The starting design was an 88-residue minibinder modelled against orotate phosphoribosyltransferase from Marichromatium. Its fifth helix lay across the target's strands and neighbouring loops, supported by helices 2 and 4.

Target sequence: MFRLRALLLPLGVALAISAPVGAETATSADGYQIHYNAIPTATLNPEIASEFKILRSKRRGMLNVGVRGPSEQGMGAPTRARVEVEALTPPSTEATRVPMREITIPERGTVHYVGEFPIEEEQLMVFRIAVTPEGSDQTTKVELEQQFFTED

Starting binder: GFSLAEFFKENPEVFRTLAQLFQQYLGMGEEDFKKFVKEVDEKELLTHERIRNYFIEKNPEKPEQAYFFFDIMALVVPPLPEDEEDAQ

Predicted complex (target, then binder):
Amino acid sequence: MFRLRALLLPLGVALAISAPVGAETATSADGYQIHYNAIPTATLNPEIASEFKILRSKRRGMLNVGVRGPSEQGMGAPTRARVEVEALTPPSTEATRVPMREITIPERGTVHYVGEFPIEEEQLMVFRIAVTPEGSDQTTKVELEQQFFTED
Amino acid sequence: GFSLAEFFKENPEVFRTLAQLFQQYLGMGEEDFKKFVKEVDEKELLTHERIRNYFIEKNPEKPEQAYFFFDIMALVVPPLPEDEEDAQ
């Protein structure tokens, strides 16, 4: 009496796509390096959040933009920039300005441009980001698509 | 002593955020991030600067991307005990 049940399930086929769509870095035509990301404010270091008066919350997000100058060898220096951001929440096509402000952390030699916004569970947001580095006459436009999760 | 791995175990939302950024900036997966975190603890790298420089030493082809990632890590991980004493 032969009972053979061969259940061959390919378990390696599950693709979990959780990364945002779009580039997280860009290089301007004149060599400035631009990075951008969005994180929930609940993940911020409490001392940083307090110093810069950012409300830590699972229902708030922060877009962070950083700029470094051109460099042929290694890193460019942190660079100030004009950063303008619009956000939209699909399926709406109406873009809303995200006020951006400069945050400088001298101990680490970093400059951040941050904008805060409310988020909801599984909310998809699209950010249109325009960056004009100090010392440059060129504006680089990038887009970040990010889905947010507010539940632990 | 401070343990980065224990911090992430207690703060899984922070781990998920940083693992996602690690992938986005460095193209390295969550398992690579866990391995790196373990190495940080094993080598007792007690400042953000030392952690970043160790990563760059092992991954010299991506220094700008590493700075972008570790700039964000400094916003989310508490100041390490020796960051404030890193003056000699």

All structures and outcomes came from comparing computer predictions; none was measured. Each mutant was built on and judged against the baseline, the best design up to that point.

## Mutant 1

Asp71Asn was predicted to be neutral and was not kept. This helix 5 residue traded its salt bridge with target Arg68 for hydrogen bonds to target Asn64 and His112 as the binder shifted, so the new bonds may have offset the lost charge pair.

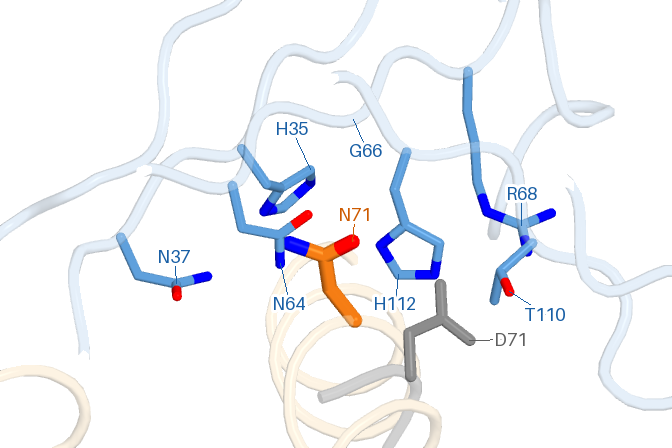
Asp71Asn is shown with the old side chain gray, the new one orange, and target residues including Asn64, Arg68 and His112 blue. Each close-up shows one of several predicted models, with close polar atoms joined by dashes; a bond that most other predictions lack is treated as absent in the text.

## Mutant 2

Phe68Tyr/Leu75Glu underperformed severely in silico. In helix 5, Phe68 had rested on target Thr25 and His35, while Leu75 had touched target His112 and shared a backbone hydrogen bond with target Asn45. The mutant could not be placed reliably. Burying a charge at position 75 may have been costly, but neither mutation was isolated.

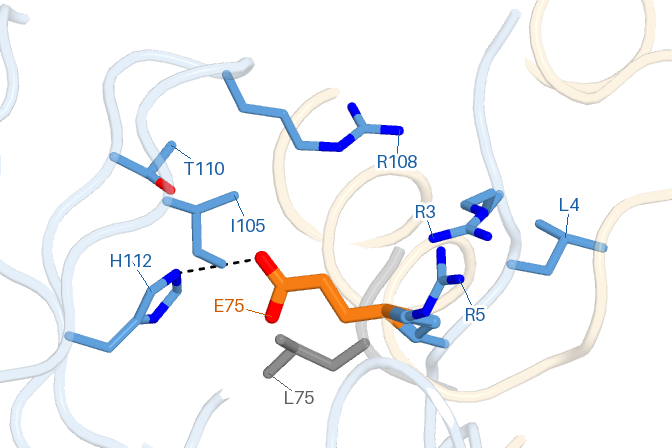
Leu75Glu appears with target Ile105, Arg108 and His112.

## Mutant 3

Ile72Met/Leu75Arg came out far behind in the prediction. Binder Ile72 had lain against target Asn37 and Asn64, and no dependable arrangement emerged to show what replaced these contacts. Both charges at position 75 had now accompanied large losses, suggesting a preference for a nonpolar residue.

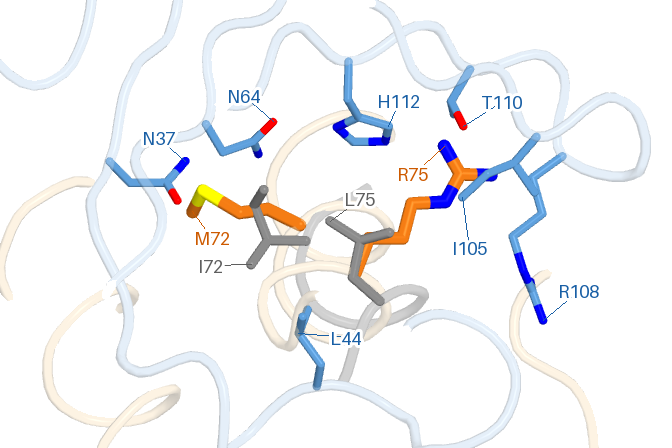
Ile72Met/Leu75Arg is overlaid on the earlier pose, near target Asn37, Asn64 and His112.

## Mutant 4

Tyr67Phe made no appreciable predicted difference and was set aside. The helix 5 ring still met target Arg68 and Met75 and also reached target Gln33 and His35, so the hydroxyl appeared dispensable.

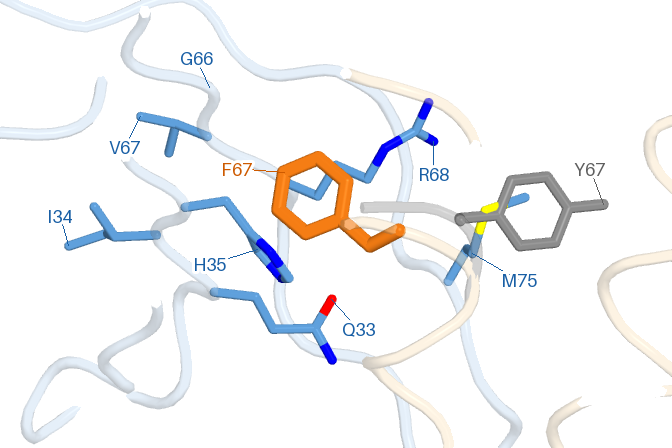
Tyr67Phe is drawn with target Gln33, His35, Arg68 and Met75.

## Mutant 5

Pro63Glu/Ile72Thr greatly outperformed the start in silico and became the baseline. Thr72 replaced nonpolar packing with a hydrogen bond to target Asn37, plausibly a better match for this polar patch. Position 63 only grazed target Gly74 and Met75 either way, although removing proline might have helped helix 5. The two contributions could not be separated.

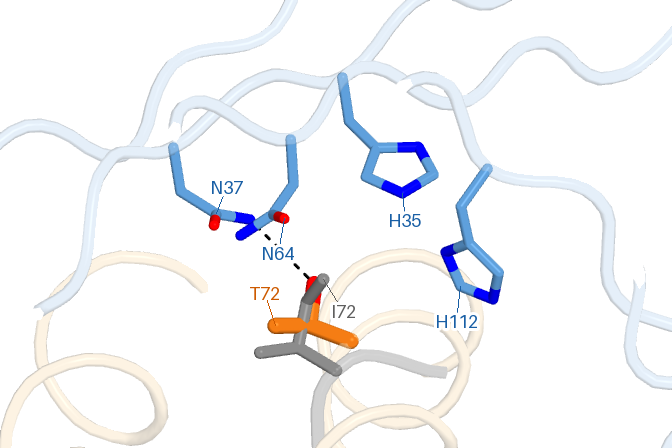
Ile72Thr is shown beside target Asn37 and Asn64.

## Mutant 6

The predicted effect of Thr17Tyr/Tyr67Ser was strongly negative. In helix 2, position 17 exchanged contacts with target Ile39 and Thr43 for one with Pro40. Ser67 retained target Met75 but no longer reached Arg68. Added bulk at one site, a missing ring at the other, or both could have been responsible.

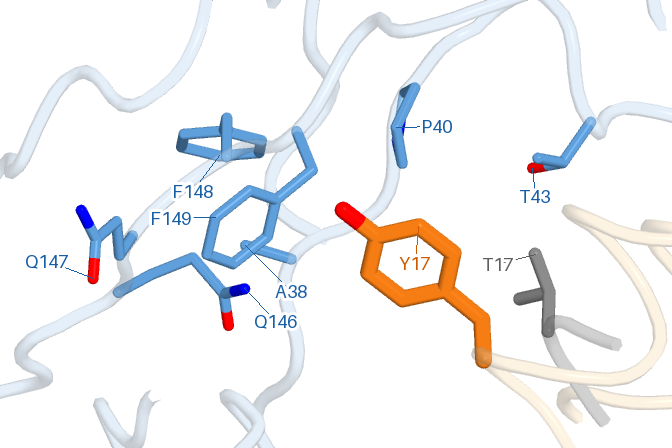
Thr17Tyr appears near target Pro40 and Thr43.

## Mutant 7

Phe68Gly/Val76Met came out ahead in the prediction, and both mutations were carried forward. Met76, at the end of helix 5, kept valine's contact with target Thr43 and extended to Ile39. Gly68 surrendered the ring's broad packing and merely brushed target His35. Methionine's longer nonpolar reach may have outweighed that loss, or removing the ring may itself have helped.

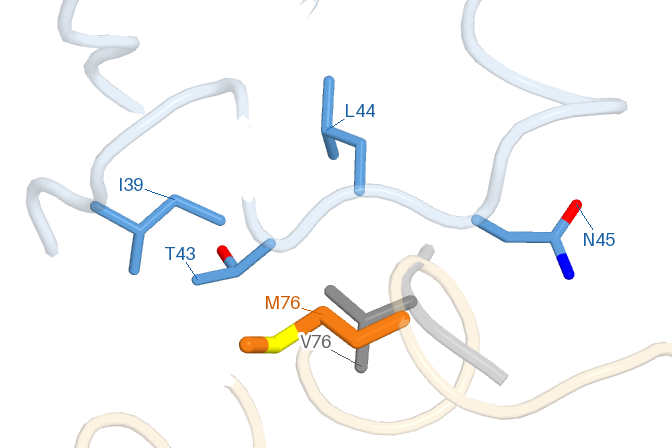
Val76Met is drawn with target Ile39 and Thr43.

## Mutant 8

Asp71Pro/Glu82Gln was predicted to be deleterious. Pro71 touched target Thr110 but forfeited the salt bridge to target Arg68, and proline tends to distort helices. Loop position 82 had no lasting target contact in either form, making the proline the likelier cause.

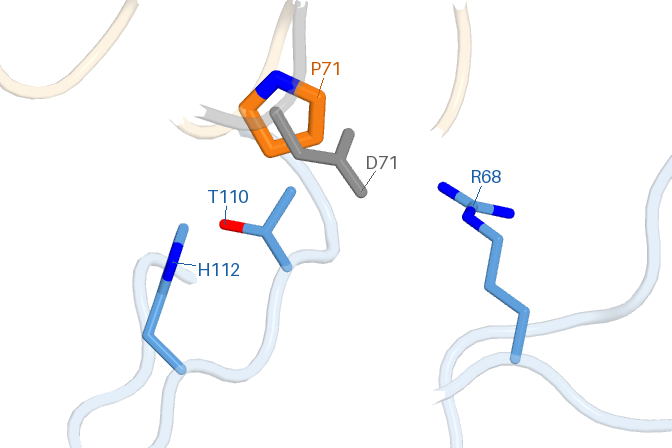
Asp71Pro is shown with target Arg68, Thr110 and His112.

## Mutant 9

Tyr67Val/Leu75His fell far behind the baseline in the prediction. It removed the ring lying on target Arg68 and Met75, along with the leucine nestled against target Ile48 and His112. The resulting placement was too uncertain to interpret, though lost packing at either site was a plausible cause.

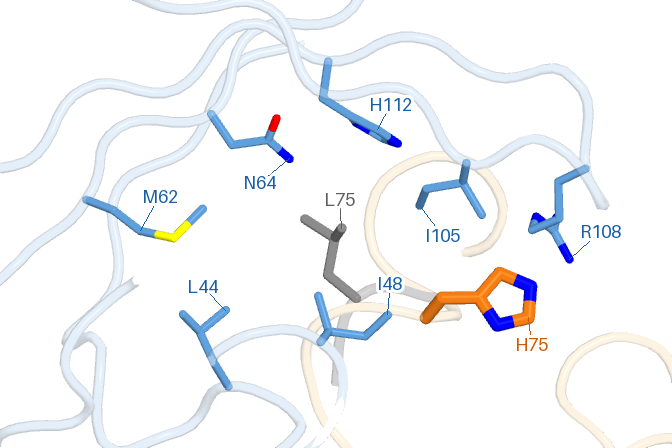
Leu75His appears among target Leu44, Ile48 and His112.

## Mutant 10

Pro79Glu/Glu82Gly finished about level in silico and was not retained. Both positions lay in a binder loop. Residue 79 only skimmed target Asn45 and Arg108 before and after, and residue 82 found no steady partner, consistent with a peripheral role.

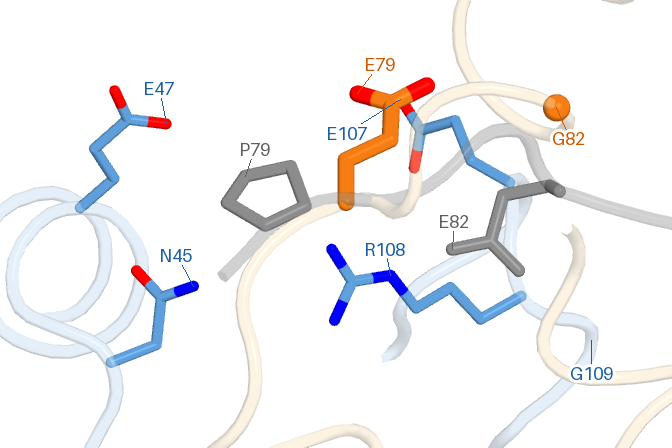
Pro79Glu/Glu82Gly is drawn with target Asn45 and Arg108.

## Mutant 11

Glu64Asp/Gly68Glu was predicted to be strongly deleterious. The shorter Asp64 in helix 5 kept target Met75 but lost a hydrogen bond to target Thr27 and contact with Gln33. Glu68 pressed against target Thr25 and His35, where partly burying a carboxylate may have cost more than the packing returned.

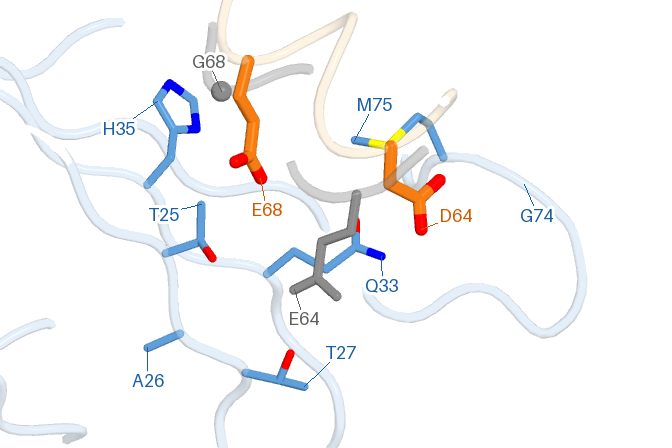
Glu64Asp/Gly68Glu is shown near target Thr25, Thr27, Gln33 and His35.

## Mutant 12

The predicted effect of Glu84Lys was negligible, leaving the baseline unchanged. Previously without a steady partner, this helix 6 position now grazed target Glu107. Binder Val77, Pro78 and Asp83 gained polar contacts with target Arg108, so the contacts did not explain the lack of improvement.

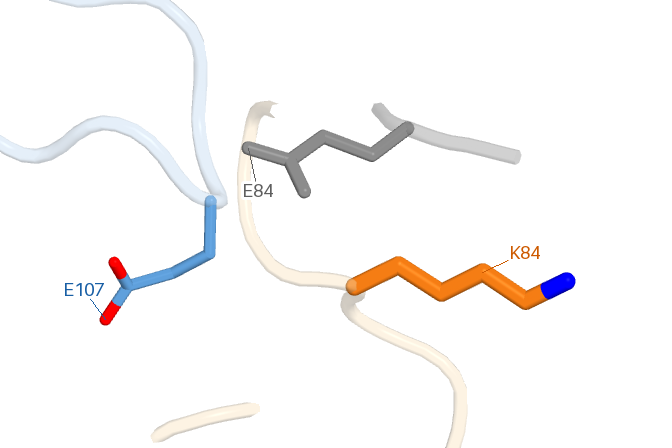
Glu84Lys appears near target Glu107, with the old binder overlaid on the new pose.

## Mutant 13

Gly68Tyr/Asp71Asn underperformed by a wide margin in silico. Gly68 had scarcely met target His35, and Asp71 had paired with target Arg68; the mutant yielded no trustworthy complex. Asp71Asn alone had been neutral, which cast suspicion on the tyrosine, although that test used an earlier baseline.

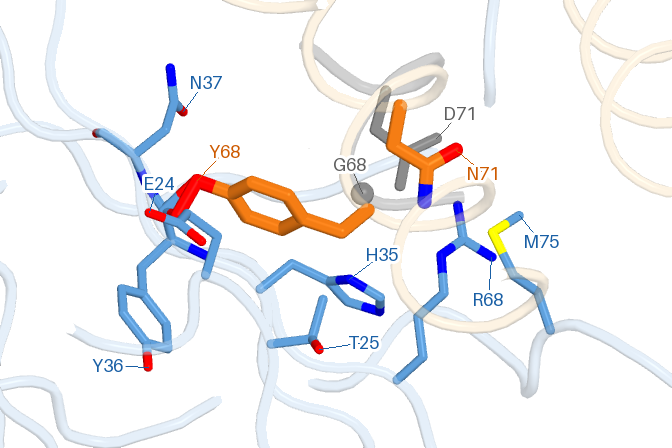
Gly68Tyr/Asp71Asn is drawn with target Thr25, His35 and Arg68.

## Mutant 14

Glu64Ile was neutral in the prediction and was not adopted. Isoleucine preserved packing against target Gln33 and Met75 while dropping the hydrogen bond to target Thr27. That bond therefore seemed inessential, and its loss an unlikely sole explanation for mutant 11.

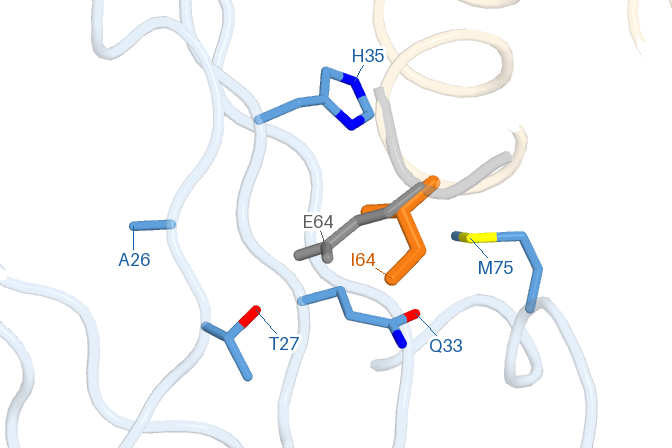
Glu64Ile is shown with target Thr27, Gln33 and Met75.

## Mutant 15

Leu21Pro had a large negative predicted effect. Leucine had leaned on target Asn37, whereas proline only brushed target Glu24, and binder Leu75 also lost contact with target His112. Lacking a backbone amide hydrogen, proline probably disturbed helix 2 and the binder's wider fit.

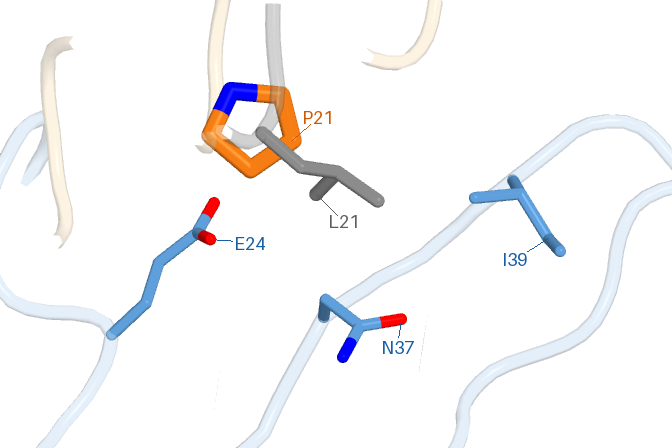
Leu21Pro appears with target Glu24, Asn37 and Ile39.

## Mutant 16

Glu49Ile was predicted to be beneficial and entered the baseline. The helix 4 glutamate had made no steady target contact, but isoleucine settled against target Arg108, whose side chain offers a nonpolar stretch. Hydrogen bonds also appeared from binder Asp71 to target His35 and from the Val77 backbone to target Arg108, suggesting a better overall fit.

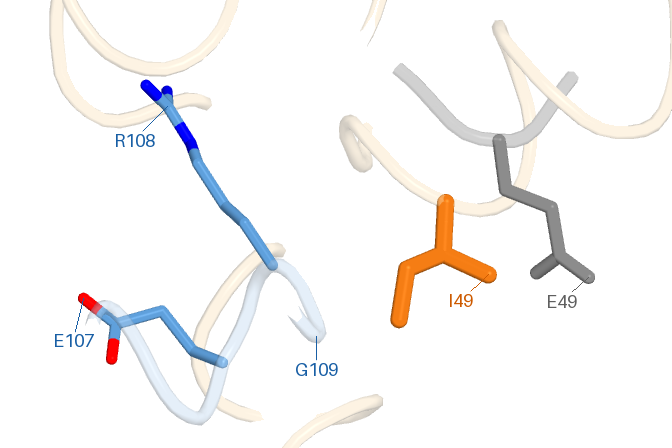
Glu49Ile is drawn beside target Glu107, Arg108 and Gly109.

## Mutant 17

Tyr25Arg/Glu64Arg underperformed heavily in silico. Tyr25 in helix 2 had contacted target Ala23, Glu24 and His35 and hydrogen-bonded to target Asn37 and the Tyr36 backbone. Arg25 engaged only Glu24, albeit with a salt bridge, while Arg64 lost a hydrogen bond to target Ser71. Since position 64 had tolerated isoleucine, losing the tyrosine's network seemed the likelier cause.

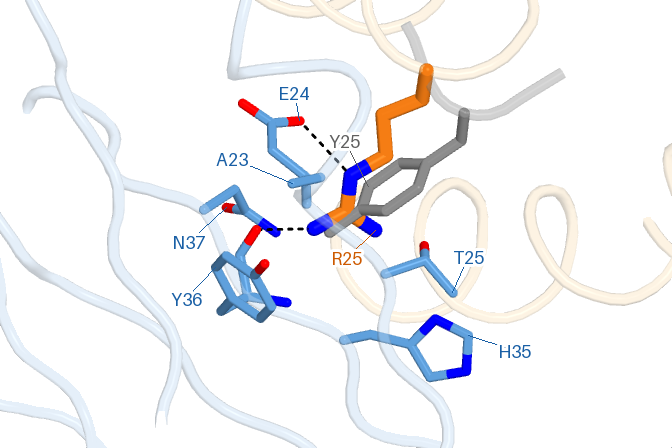
Tyr25Arg is shown among target Glu24, His35, Tyr36 and Asn37.

## Mutant 18

Glu63Phe/Val77Thr came out behind in the prediction. Position 63 still touched target Met75, and loop residue Thr77 added a hydrogen bond to target Arg108 alongside the existing backbone one. Binder Asp71 lost its bond to target His35, but the contacts offered no clear explanation.

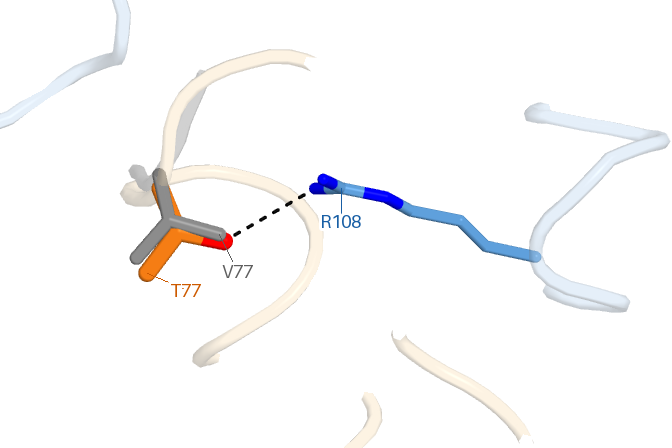
Val77Thr appears next to target Arg108.

## Mutant 19

For Arg52Pro, the predicted effect was negative. It removed a positive charge near target Arg68, but Pro52 found no steady partner, and binder Ile49 and Pro78 lost their contacts with target Arg108. Distortion of helix 4 probably outweighed any relief from repulsion.

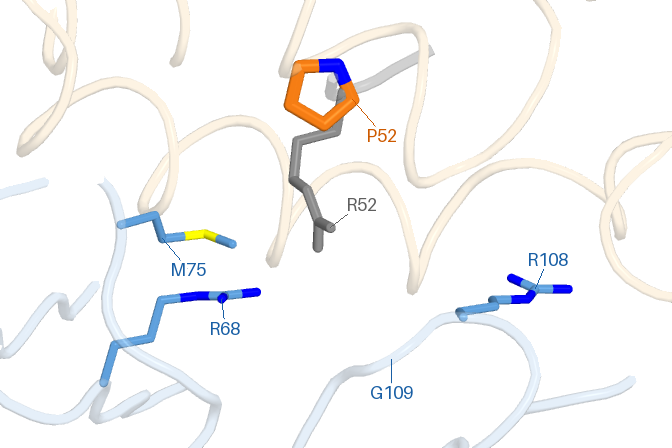
Arg52Pro is drawn with target Arg68 and Arg108.

## The final design

The best design was mutant 16, which carried Glu49Ile/Pro63Glu/Phe68Gly/Ile72Thr/Val76Met and far outperformed the start in silico.

Final binder: GFSLAEFFKENPEVFRTLAQLFQQYLGMGEEDFKKFVKEVDEKELLTHIRIRNYFIEKNPEKEEQAYGFFDTMALMVPPLPEDEEDAQ

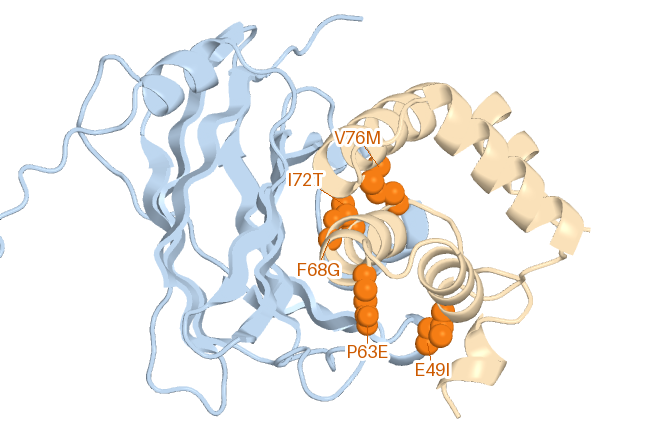
The whole complex shows the target in pale blue and the binder in pale orange, with side chains changed from the start as orange spheres.

## What the target favored

The predictions favored an interface carried by binder helix 5: an aromatic ring at 67 against target Arg68, aspartate or perhaps asparagine at 71, and leucine at 75 against target His112. Hydrogen-bonding threonine at 72, long nonpolar methionine at 76, glutamate at 63 and glycine at 68 were also favored, though only within paired mutations. On the flanks, the preferred residues were tyrosine at 25, bonding to the target's strand, and nonpolar isoleucine at 49 against target Arg108.

The predictions disfavored proline at helical positions 21, 52 and probably 71. Combinations that put charged or polar residues at 75, small ones at 67, tyrosine or glutamate at 68, or arginine at 25 fared especially poorly, while changing charges at peripheral positions 79, 82 and 84 brought no predicted gain.